The target is a putative transcriptional regulator from Enterobacteriaceae, and the sequence used here may be a single domain of it. The binding site combines a largely hydrophobic stretch of strand and loop with neighbouring helices that carry charged and polar side chains. The binder is a nanobody (VHH).

Target sequence: MDSITTLIVEDEPMLAEILVDNIKQFPQFDVIGIADKLESARKQLRLYQPQLILLDNFLPDGKGIDLIRHAVSTHYKGRIIFITADNHMETISEALRLGGV

Starting nanobody sequence: EVQLVESGGRLVRTGGSLRLSCAASGFTFSIKVMGWFRQAPGKEREVVAAINVVYDIRTHASFVKGRFTISRDNAKNTVYLQMNSLKPEDTAVYYCAASRGINSDDASDYDYWGQGTQVTVSS

Predicted complex (target, then binder):
Amino acid sequence: MDSITTLIVEDEPMLAEILVDNIKQFPQFDVIGIADKLESARKQLRLYQPQLILLDNFLPDGKGIDLIRHAVSTHYKGRIIFITADNHMETISEALRLGGV
Amino acid sequence: EVQLVESGGRLVRTGGSLRLSCAASGFTFSIKVMGWFRQAPGKEREVVAAINVVYDIRTHASFVKGRFTISRDNAKNTVYLQMNSLKPEDTAVYYCAASRGINSDDASDYDYWGQGTQVTVSS
């Protein structure tokens, strides 16, 4: 079974670390990058073509919705899920459900 | 100061395999990402693969996915690039690079660079 390649877009290093640790408990996911700002997220989306993006609402250089606009304009076929700050397990559960697992 | 030493580049035939190594030394405790870049004549350096050494996150550019694999040996501060199914268009100087930041998408994200190792793929 192929892993779901995942990009994490989060500017707080400790929050990103916690999310990575939580998601790595599920073998269905393969975290392939962390971006701490929109500009890096756009580049990594193009370069690495993740199947899933876990996205914070606010970033130093703009809002998470701006990445969604970019993804639509570039015909991104993967899924984008906003990070639930108080419950990473709910975010992971949504990702698992959407991936058909 | 961080020093990076690549090795393993050579001439190989199309379809062949090659393993590149990059040994890191010096003040490596601040390094968060190590990566492989390549530069063909007349072209810009481009990221090939990267590894976040803190969280063991491995990333491959889409043009090498399924053919190249980045890995590391934590005990030796060494990263590798296993290159399979080589094509003439993979001919380039391959560079090891290291970053104190978490981004891995552009050459400007990287603080330290090796001298490069030549990979040549013949038909």

Residues are numbered sequentially along each chain, without an antibody numbering scheme. All structures and effects on binding described here come from computation, not experiment.

At the start, the nanobody's CDR2 covers target Val20, Val31, Ile32 and Ile34, while CDR3 reaches target Asp36 and the helix running through Ser40 to Tyr48. Framework residues Val47 and Ser62 meet target Leu47. Each step is compared with the reference, meaning the best design so far.

## Step 1: I57M+T59M+S104L

With I57M+T59M+S104L, predicted affinity is lower. In the reference, binder Ile57 rests against target Val20, Val31, Ile32 and Ile34. Binder Thr59 hydrogen-bonds to the backbone of target Ile32, and the backbone of binder Ser104 bonds to target Tyr48. Methionine lacks threonine's hydroxyl, but the variant cannot be placed reliably, and no single substitution can be blamed.

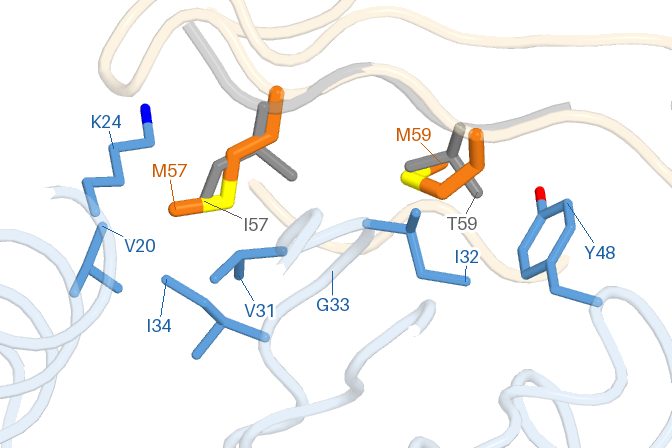
I57M and T59M near target Val20, Ile32, Ile34 and Tyr48, with old side chains in gray, new ones in orange and target residues in blue. Only one of the repeated predictions is pictured each time, with dashes for its possible hydrogen bonds; a bond that most other predictions lack is treated as absent in the text.

## Step 2: N103L

N103L comes out behind in the prediction. Asn103, in the binder's CDR3, hydrogen-bonds to both the backbone and the side chain of target Asp36. Leucine is similar in size, but its side chain cannot make such bonds. That probably explains the drop, although the variant's pose is uncertain.

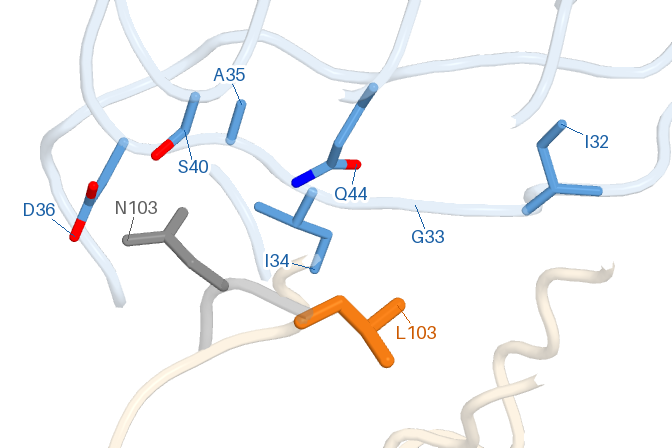
N103L laid onto the reference pose, near target Ala35, Asp36 and Ser40.

## Step 3: I57E+R58G+N103G

Predicted affinity is lower for I57E+R58G+N103G. Glutamate brings a charge to where binder Ile57 meets hydrophobic residues, and glycine at 103 removes the amide that bonds to target Asp36. Binder Arg58 only grazes target Val31 and Ile32. With no dependable pose and simultaneous changes, the cause remains open.

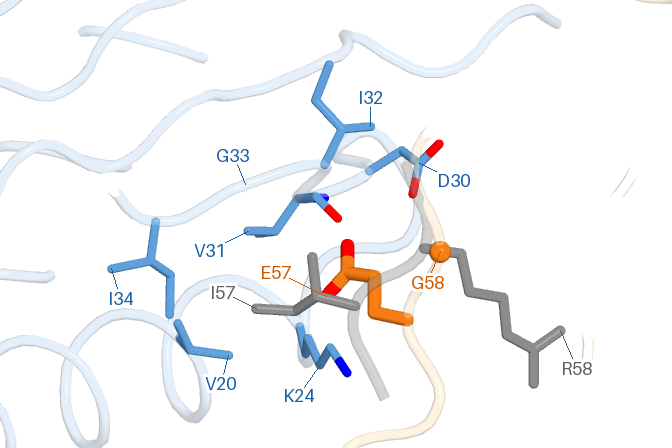
I57E and R58G laid onto the reference pose, beside target Val20, Val31, Ile32 and Ile34.

## Step 4: N103I

N103I also falls behind the reference in the prediction. Its new contacts are unclear, but isoleucine, like leucine, offers only hydrocarbon to target Asp36. Covering a carboxylate without supplying a hydrogen-bond partner is generally costly.

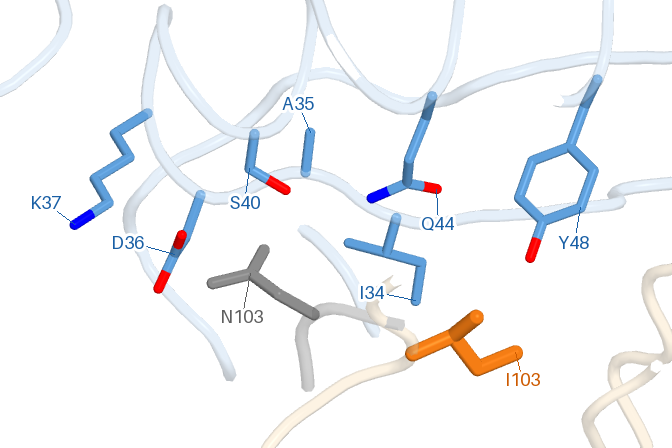
N103I with target Ile34, Asp36, Ser40 and Gln44.

## Step 5: I57H+R58V+I102N

The combination I57H+R58V+I102N gives lower predicted affinity. Binder Ile57 in CDR2 and Ile102 in CDR3 both lean on target Ile34, and both become more polar here, while valine replaces the lightly engaged Arg58. Lost hydrophobic contact is a plausible cause, but the model settles on no clear arrangement.

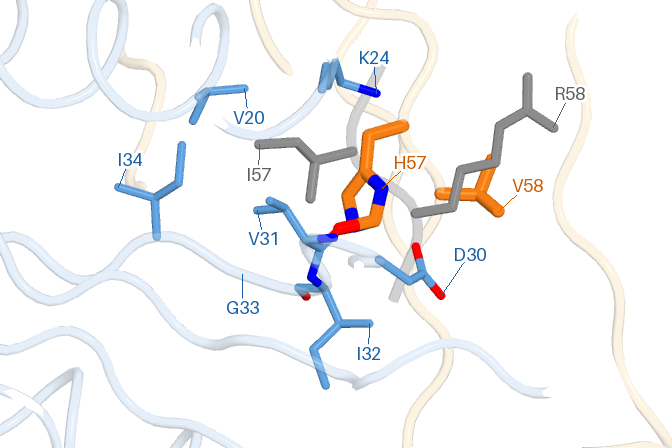
I57H and R58V beside target Val20, Val31, Ile32 and Ile34.

## Step 6: I57M

On its own, I57M comes out behind in the prediction. Methionine keeps the binder hydrophobic opposite target Val20, Val31, Ile32 and Ile34, yet yields no reliable pose. Shape may therefore matter too: a compact, branched side chain seems to suit this patch better than a long, flexible one.

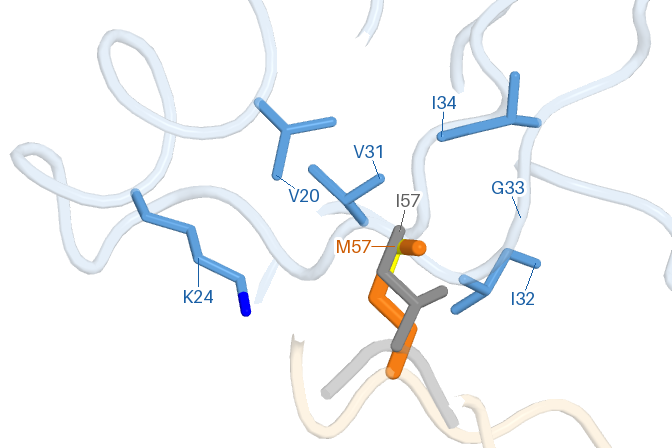
I57M facing target Val20, Val31, Ile32 and Ile34.

## Step 7: Y55N

Y55N lowers predicted affinity. Tyr55, in the binder's CDR2, lies against target Glu17, Val20 and Ile34, and its backbone hydrogen-bonds to target Lys24. The variant's placement is uncertain, but a short, polar asparagine probably supplies too little nonpolar surface to replace the ring.

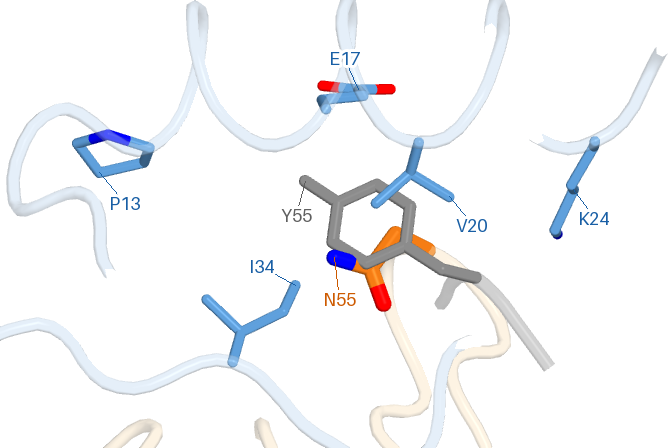
Y55N near target Glu17, Val20, Lys24 and Ile34.

## Step 8: D105G

With D105G, predicted affinity is higher. Asp105, in the binder's CDR3, presses against target Ser40, Lys43 and Gln44 and hydrogen-bonds to Gln44. Glycine gives this up and merely brushes target Gln44, Leu47 and Tyr48. Meanwhile binder Asp106, already salt-bridged to target Lys43, now also nestles against it.

Removing the side chain may relieve crowding, or spare the cost of stripping water from a carboxylate, and so let the loop settle against the helix. A residue can make several contacts and still be a net burden. D105G is carried forward in the new reference.

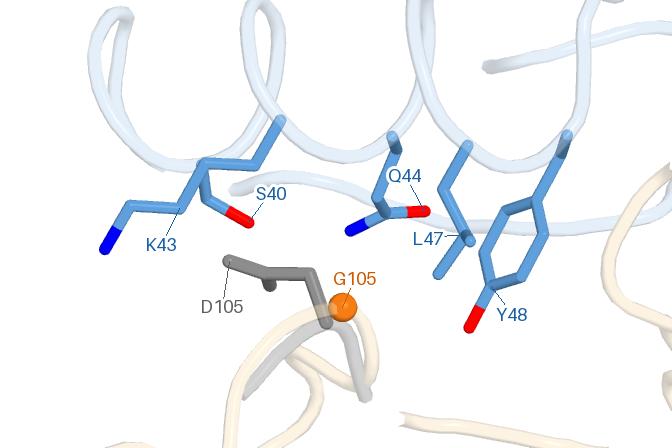
D105G alongside target Ser40, Lys43, Gln44, Leu47 and Tyr48.

## Step 9: I102N

I102N comes out behind the new reference in the prediction. Binder Ile102 contacts target Ile34 and Asp36, whereas asparagine keeps only Ile34. Binder Ile57 also loses touch with target Val20, which suggests that in this background a change in CDR3 can loosen the fit of CDR2.

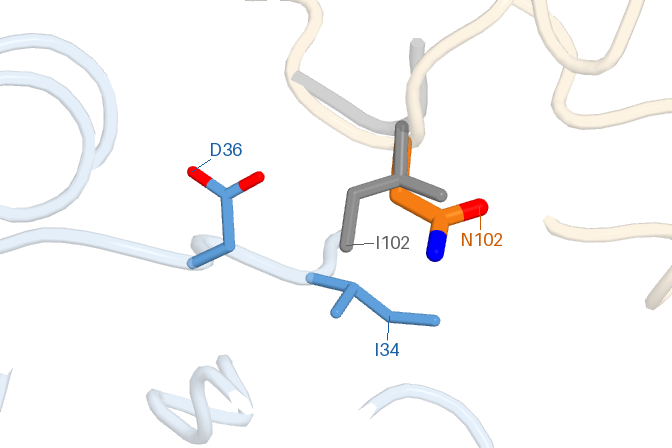
I102N next to target Ile34 and Asp36.

## Step 10: S104R

Predicted affinity is far lower with S104R. In the reference, binder Ser104 hydrogen-bonds to target Tyr48 through both backbone and side chain. The arginine variant has no trustworthy pose, perhaps because its long, charged side chain cannot fit where CDR3 approaches the helix.

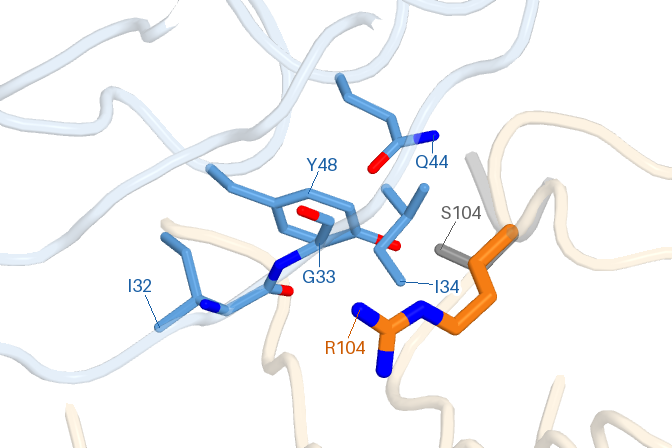
S104R near target Ile32, Gln44 and Tyr48.

## Step 11: S104Y

S104Y likewise ends up far behind in the prediction. Tyrosine retains a hydroxyl but holds it at the end of a large ring, where it is unlikely to reproduce serine's bond to target Tyr48. Its contacts are unresolved, but together with arginine it suggests limited room at binder position 104.

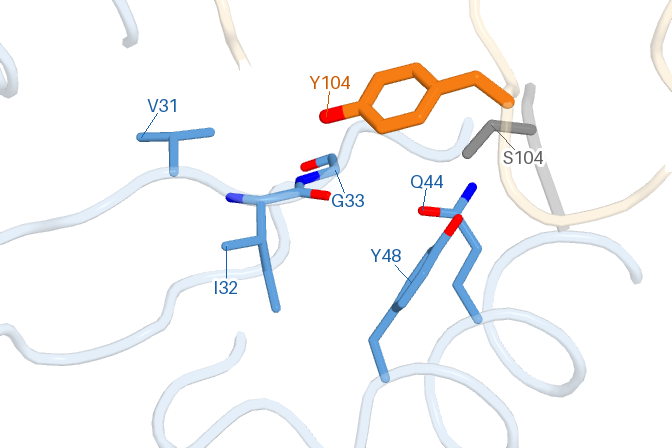
S104Y with target Ile32, Gly33, Gln44 and Tyr48.

## Step 12: I57R

For I57R, predicted affinity is much lower. The binder trades an isoleucine nestled among target Val20, Val31, Ile32 and Ile34 for a long, charged side chain, and no convincing pose emerges. Both length and charge probably conflict with this hydrophobic patch.

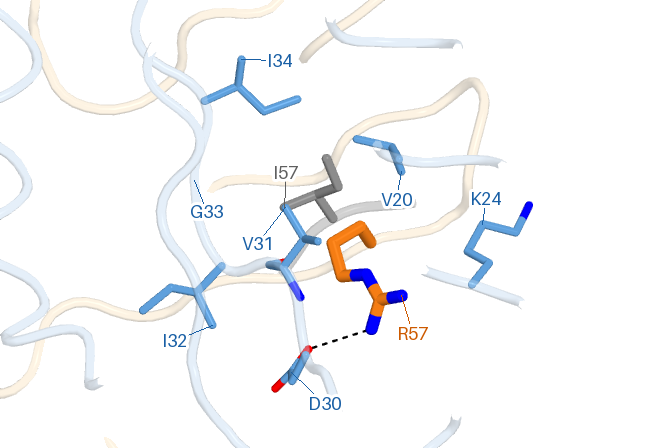
I57R beside target Val20, Asp30, Val31, Ile32 and Ile34.

## Step 13: N103F

N103F comes out behind in the prediction. In the current reference, binder Asn103 keeps its bonds to target Asp36 and also touches and hydrogen-bonds to target Ser40. Where phenylalanine would sit is unclear, but its ring cannot replace those polar interactions.

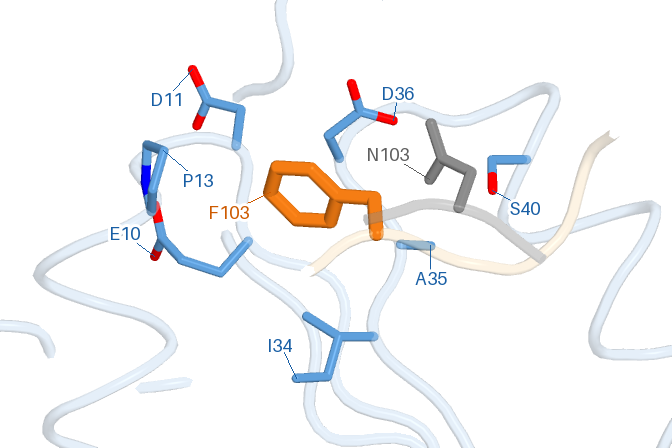
N103F near target Ile34, Ala35, Asp36 and Ser40.

## Step 14: N103S

N103S gives far lower predicted affinity. Serine can form hydrogen bonds, but it is shorter than asparagine and may be unable to span target Asp36 and Ser40. Although there is no reliable pose to confirm this, polarity alone appears insufficient at binder position 103.

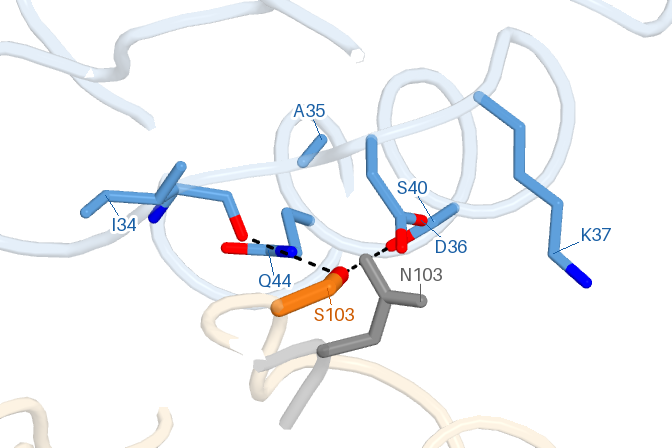
N103S with target Asp36, Lys37, Ser40 and Gln44.

## Step 15: I57R+I102V+S108A

The prediction puts I57R+I102V+S108A far behind. Valine shortens the binder side chain that meets target Ile34 and Asp36, and alanine replaces a CDR3 serine that only skims target Lys43. The new contacts cannot be assigned. I57R alone produces a large drop and could account for this one, so little can be inferred about its companions.

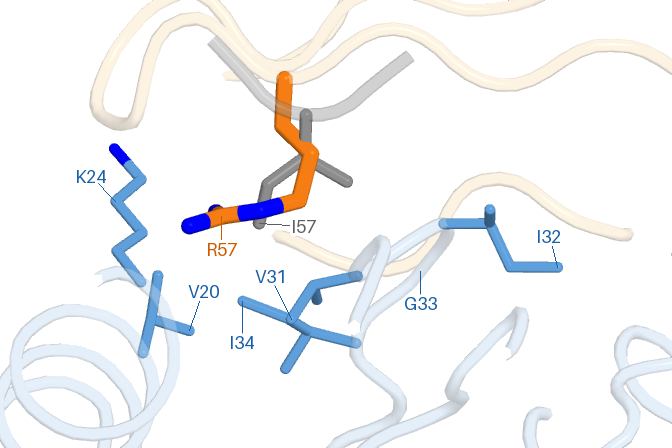
I57R facing target Val20, Val31, Ile32 and Ile34.

## Step 16: N103L

With N103L, now in the D105G background, predicted affinity is far lower. Leucine again leaves the pose uncertain. The penalty is larger than in step 2, possibly because binder Asn103 now has a bond to target Ser40 to lose as well as those to Asp36.

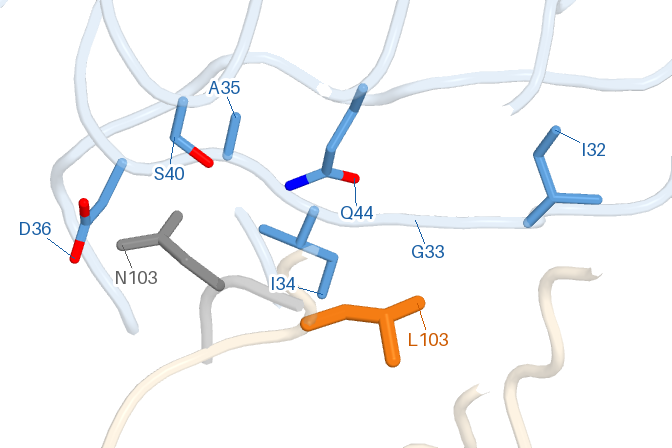
N103L laid onto the reference pose, beside target Asp36, Ser40 and Gln44.

## Step 17: I57L+I102N+S104P

I57L+I102N+S104P comes out ahead in the prediction. Binder Leu57, still branched and hydrophobic, keeps contact with target Val31 and Ile34 and meets Gly33 in place of Val20 and Ile32. Binder Asn102 makes no lasting target contact, and Pro104 just brushes target Tyr48, to which serine was hydrogen-bonded.

The interface also shifts elsewhere. Binder Asp109 gains a salt bridge with target Lys43, binder Val47 reaches target Tyr48, and the backbone of binder Asn103 bonds to target Ser40. In exchange, binder Tyr55 leaves target Val20, and binder Thr59 and Asn103 lose their bonds to the target backbone at Ile32 and Asp36, respectively.

Proline may stiffen CDR3 in a useful shape, but no substitution can be credited individually, and I102N alone is unfavorable in step 9. All three join D105G in the reference.

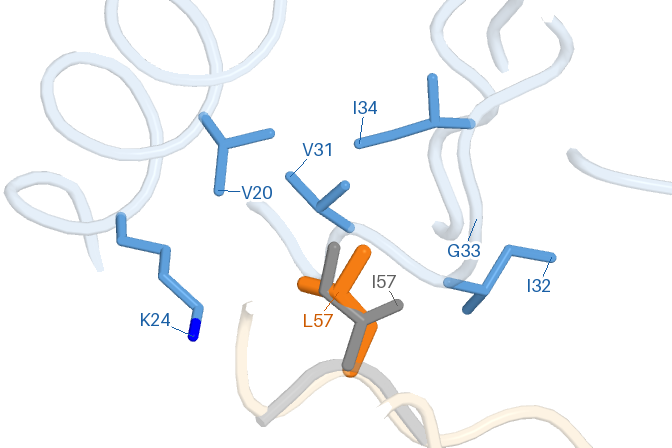
I57L among target Val20, Val31, Gly33 and Ile34.

## Step 18: Y55L

Predicted affinity is higher with Y55L. Binder Leu55 keeps the contact with target Glu17 and the backbone bond to target Lys24, but no longer reaches Ile34. In CDR3, Pro104 now rests against target Gln44 and makes a backbone hydrogen bond to target Tyr48, while Asn103 trades its backbone bond to target Ser40 for close packing.

Unlike asparagine in step 7, leucine trims the side chain while keeping it nonpolar, which may let both loops seat more comfortably. Y55L is retained.

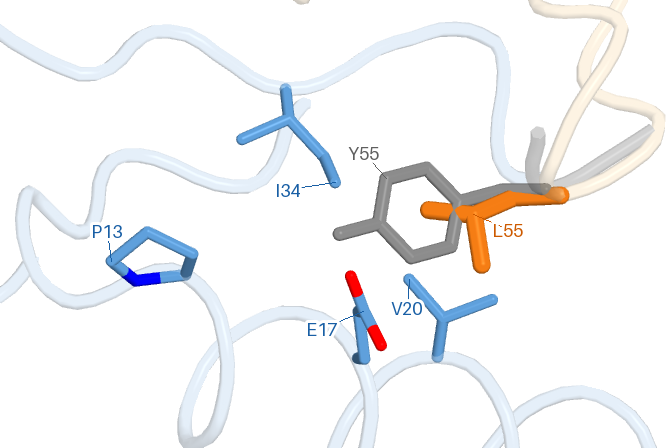
Y55L near target Pro13, Glu17, Val20 and Ile34.

## The resulting design

The best design overall is Y55L+I57L+I102N+S104P+D105G. Its predicted affinity is far higher than that of the starting nanobody, although confidence in the modelled interface is only moderate.

Final nanobody sequence: EVQLVESGGRLVRTGGSLRLSCAASGFTFSIKVMGWFRQAPGKEREVVAAINVVLDLRTHASFVKGRFTISRDNAKNTVYLQMNSLKPEDTAVYYCAASRGNNPGDASDYDYWGQGTQVTVSS

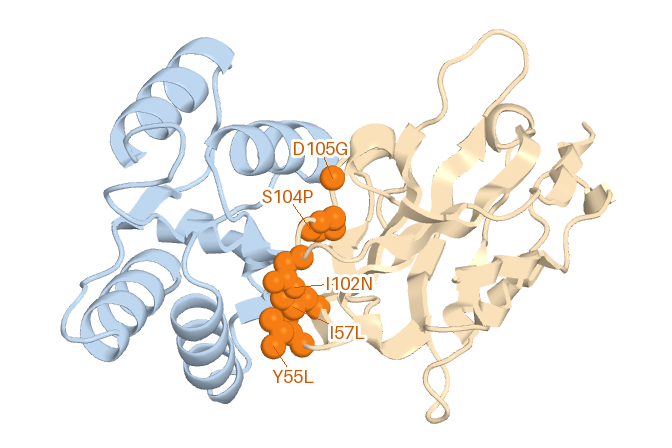
The whole final complex, with the target in pale blue, the binder in pale orange and side chains that differ from the start as orange spheres.

## What this target wants from a binder

In CDR2, the predictions favor a branched hydrophobic side chain at position 57. In the final model, Leu57 covers target Val20, Val31, Gly33 and Ile34. Leucine is also favored at binder position 55, with the backbones of 55 and 56 bonding to target Lys24. Binder Thr59 and framework Val47 and Ser62 extend the interface across target Ile32, Leu47, Tyr48 and Gln49.

In CDR3, they favor asparagine at 103, which in the final model bonds to both the backbone and the side chain of target Asp36. A compact residue suits 104, either serine or, in the combination tried, proline, and glycine is preferred to aspartate at 105. Binder Asp106, Ser108 and Asp109 give target Lys43 acidic and hydrogen-bonding partners.

The predictions argue against charged or long, flexible side chains at binder position 57, asparagine at 55, bulky residues at 104, and every replacement tried for Asn103. Overall, they favor compact hydrophobic contact over the target's strand, well-matched polar partners for its Asp36 and Lys43, and little bulk where CDR3 passes its helix.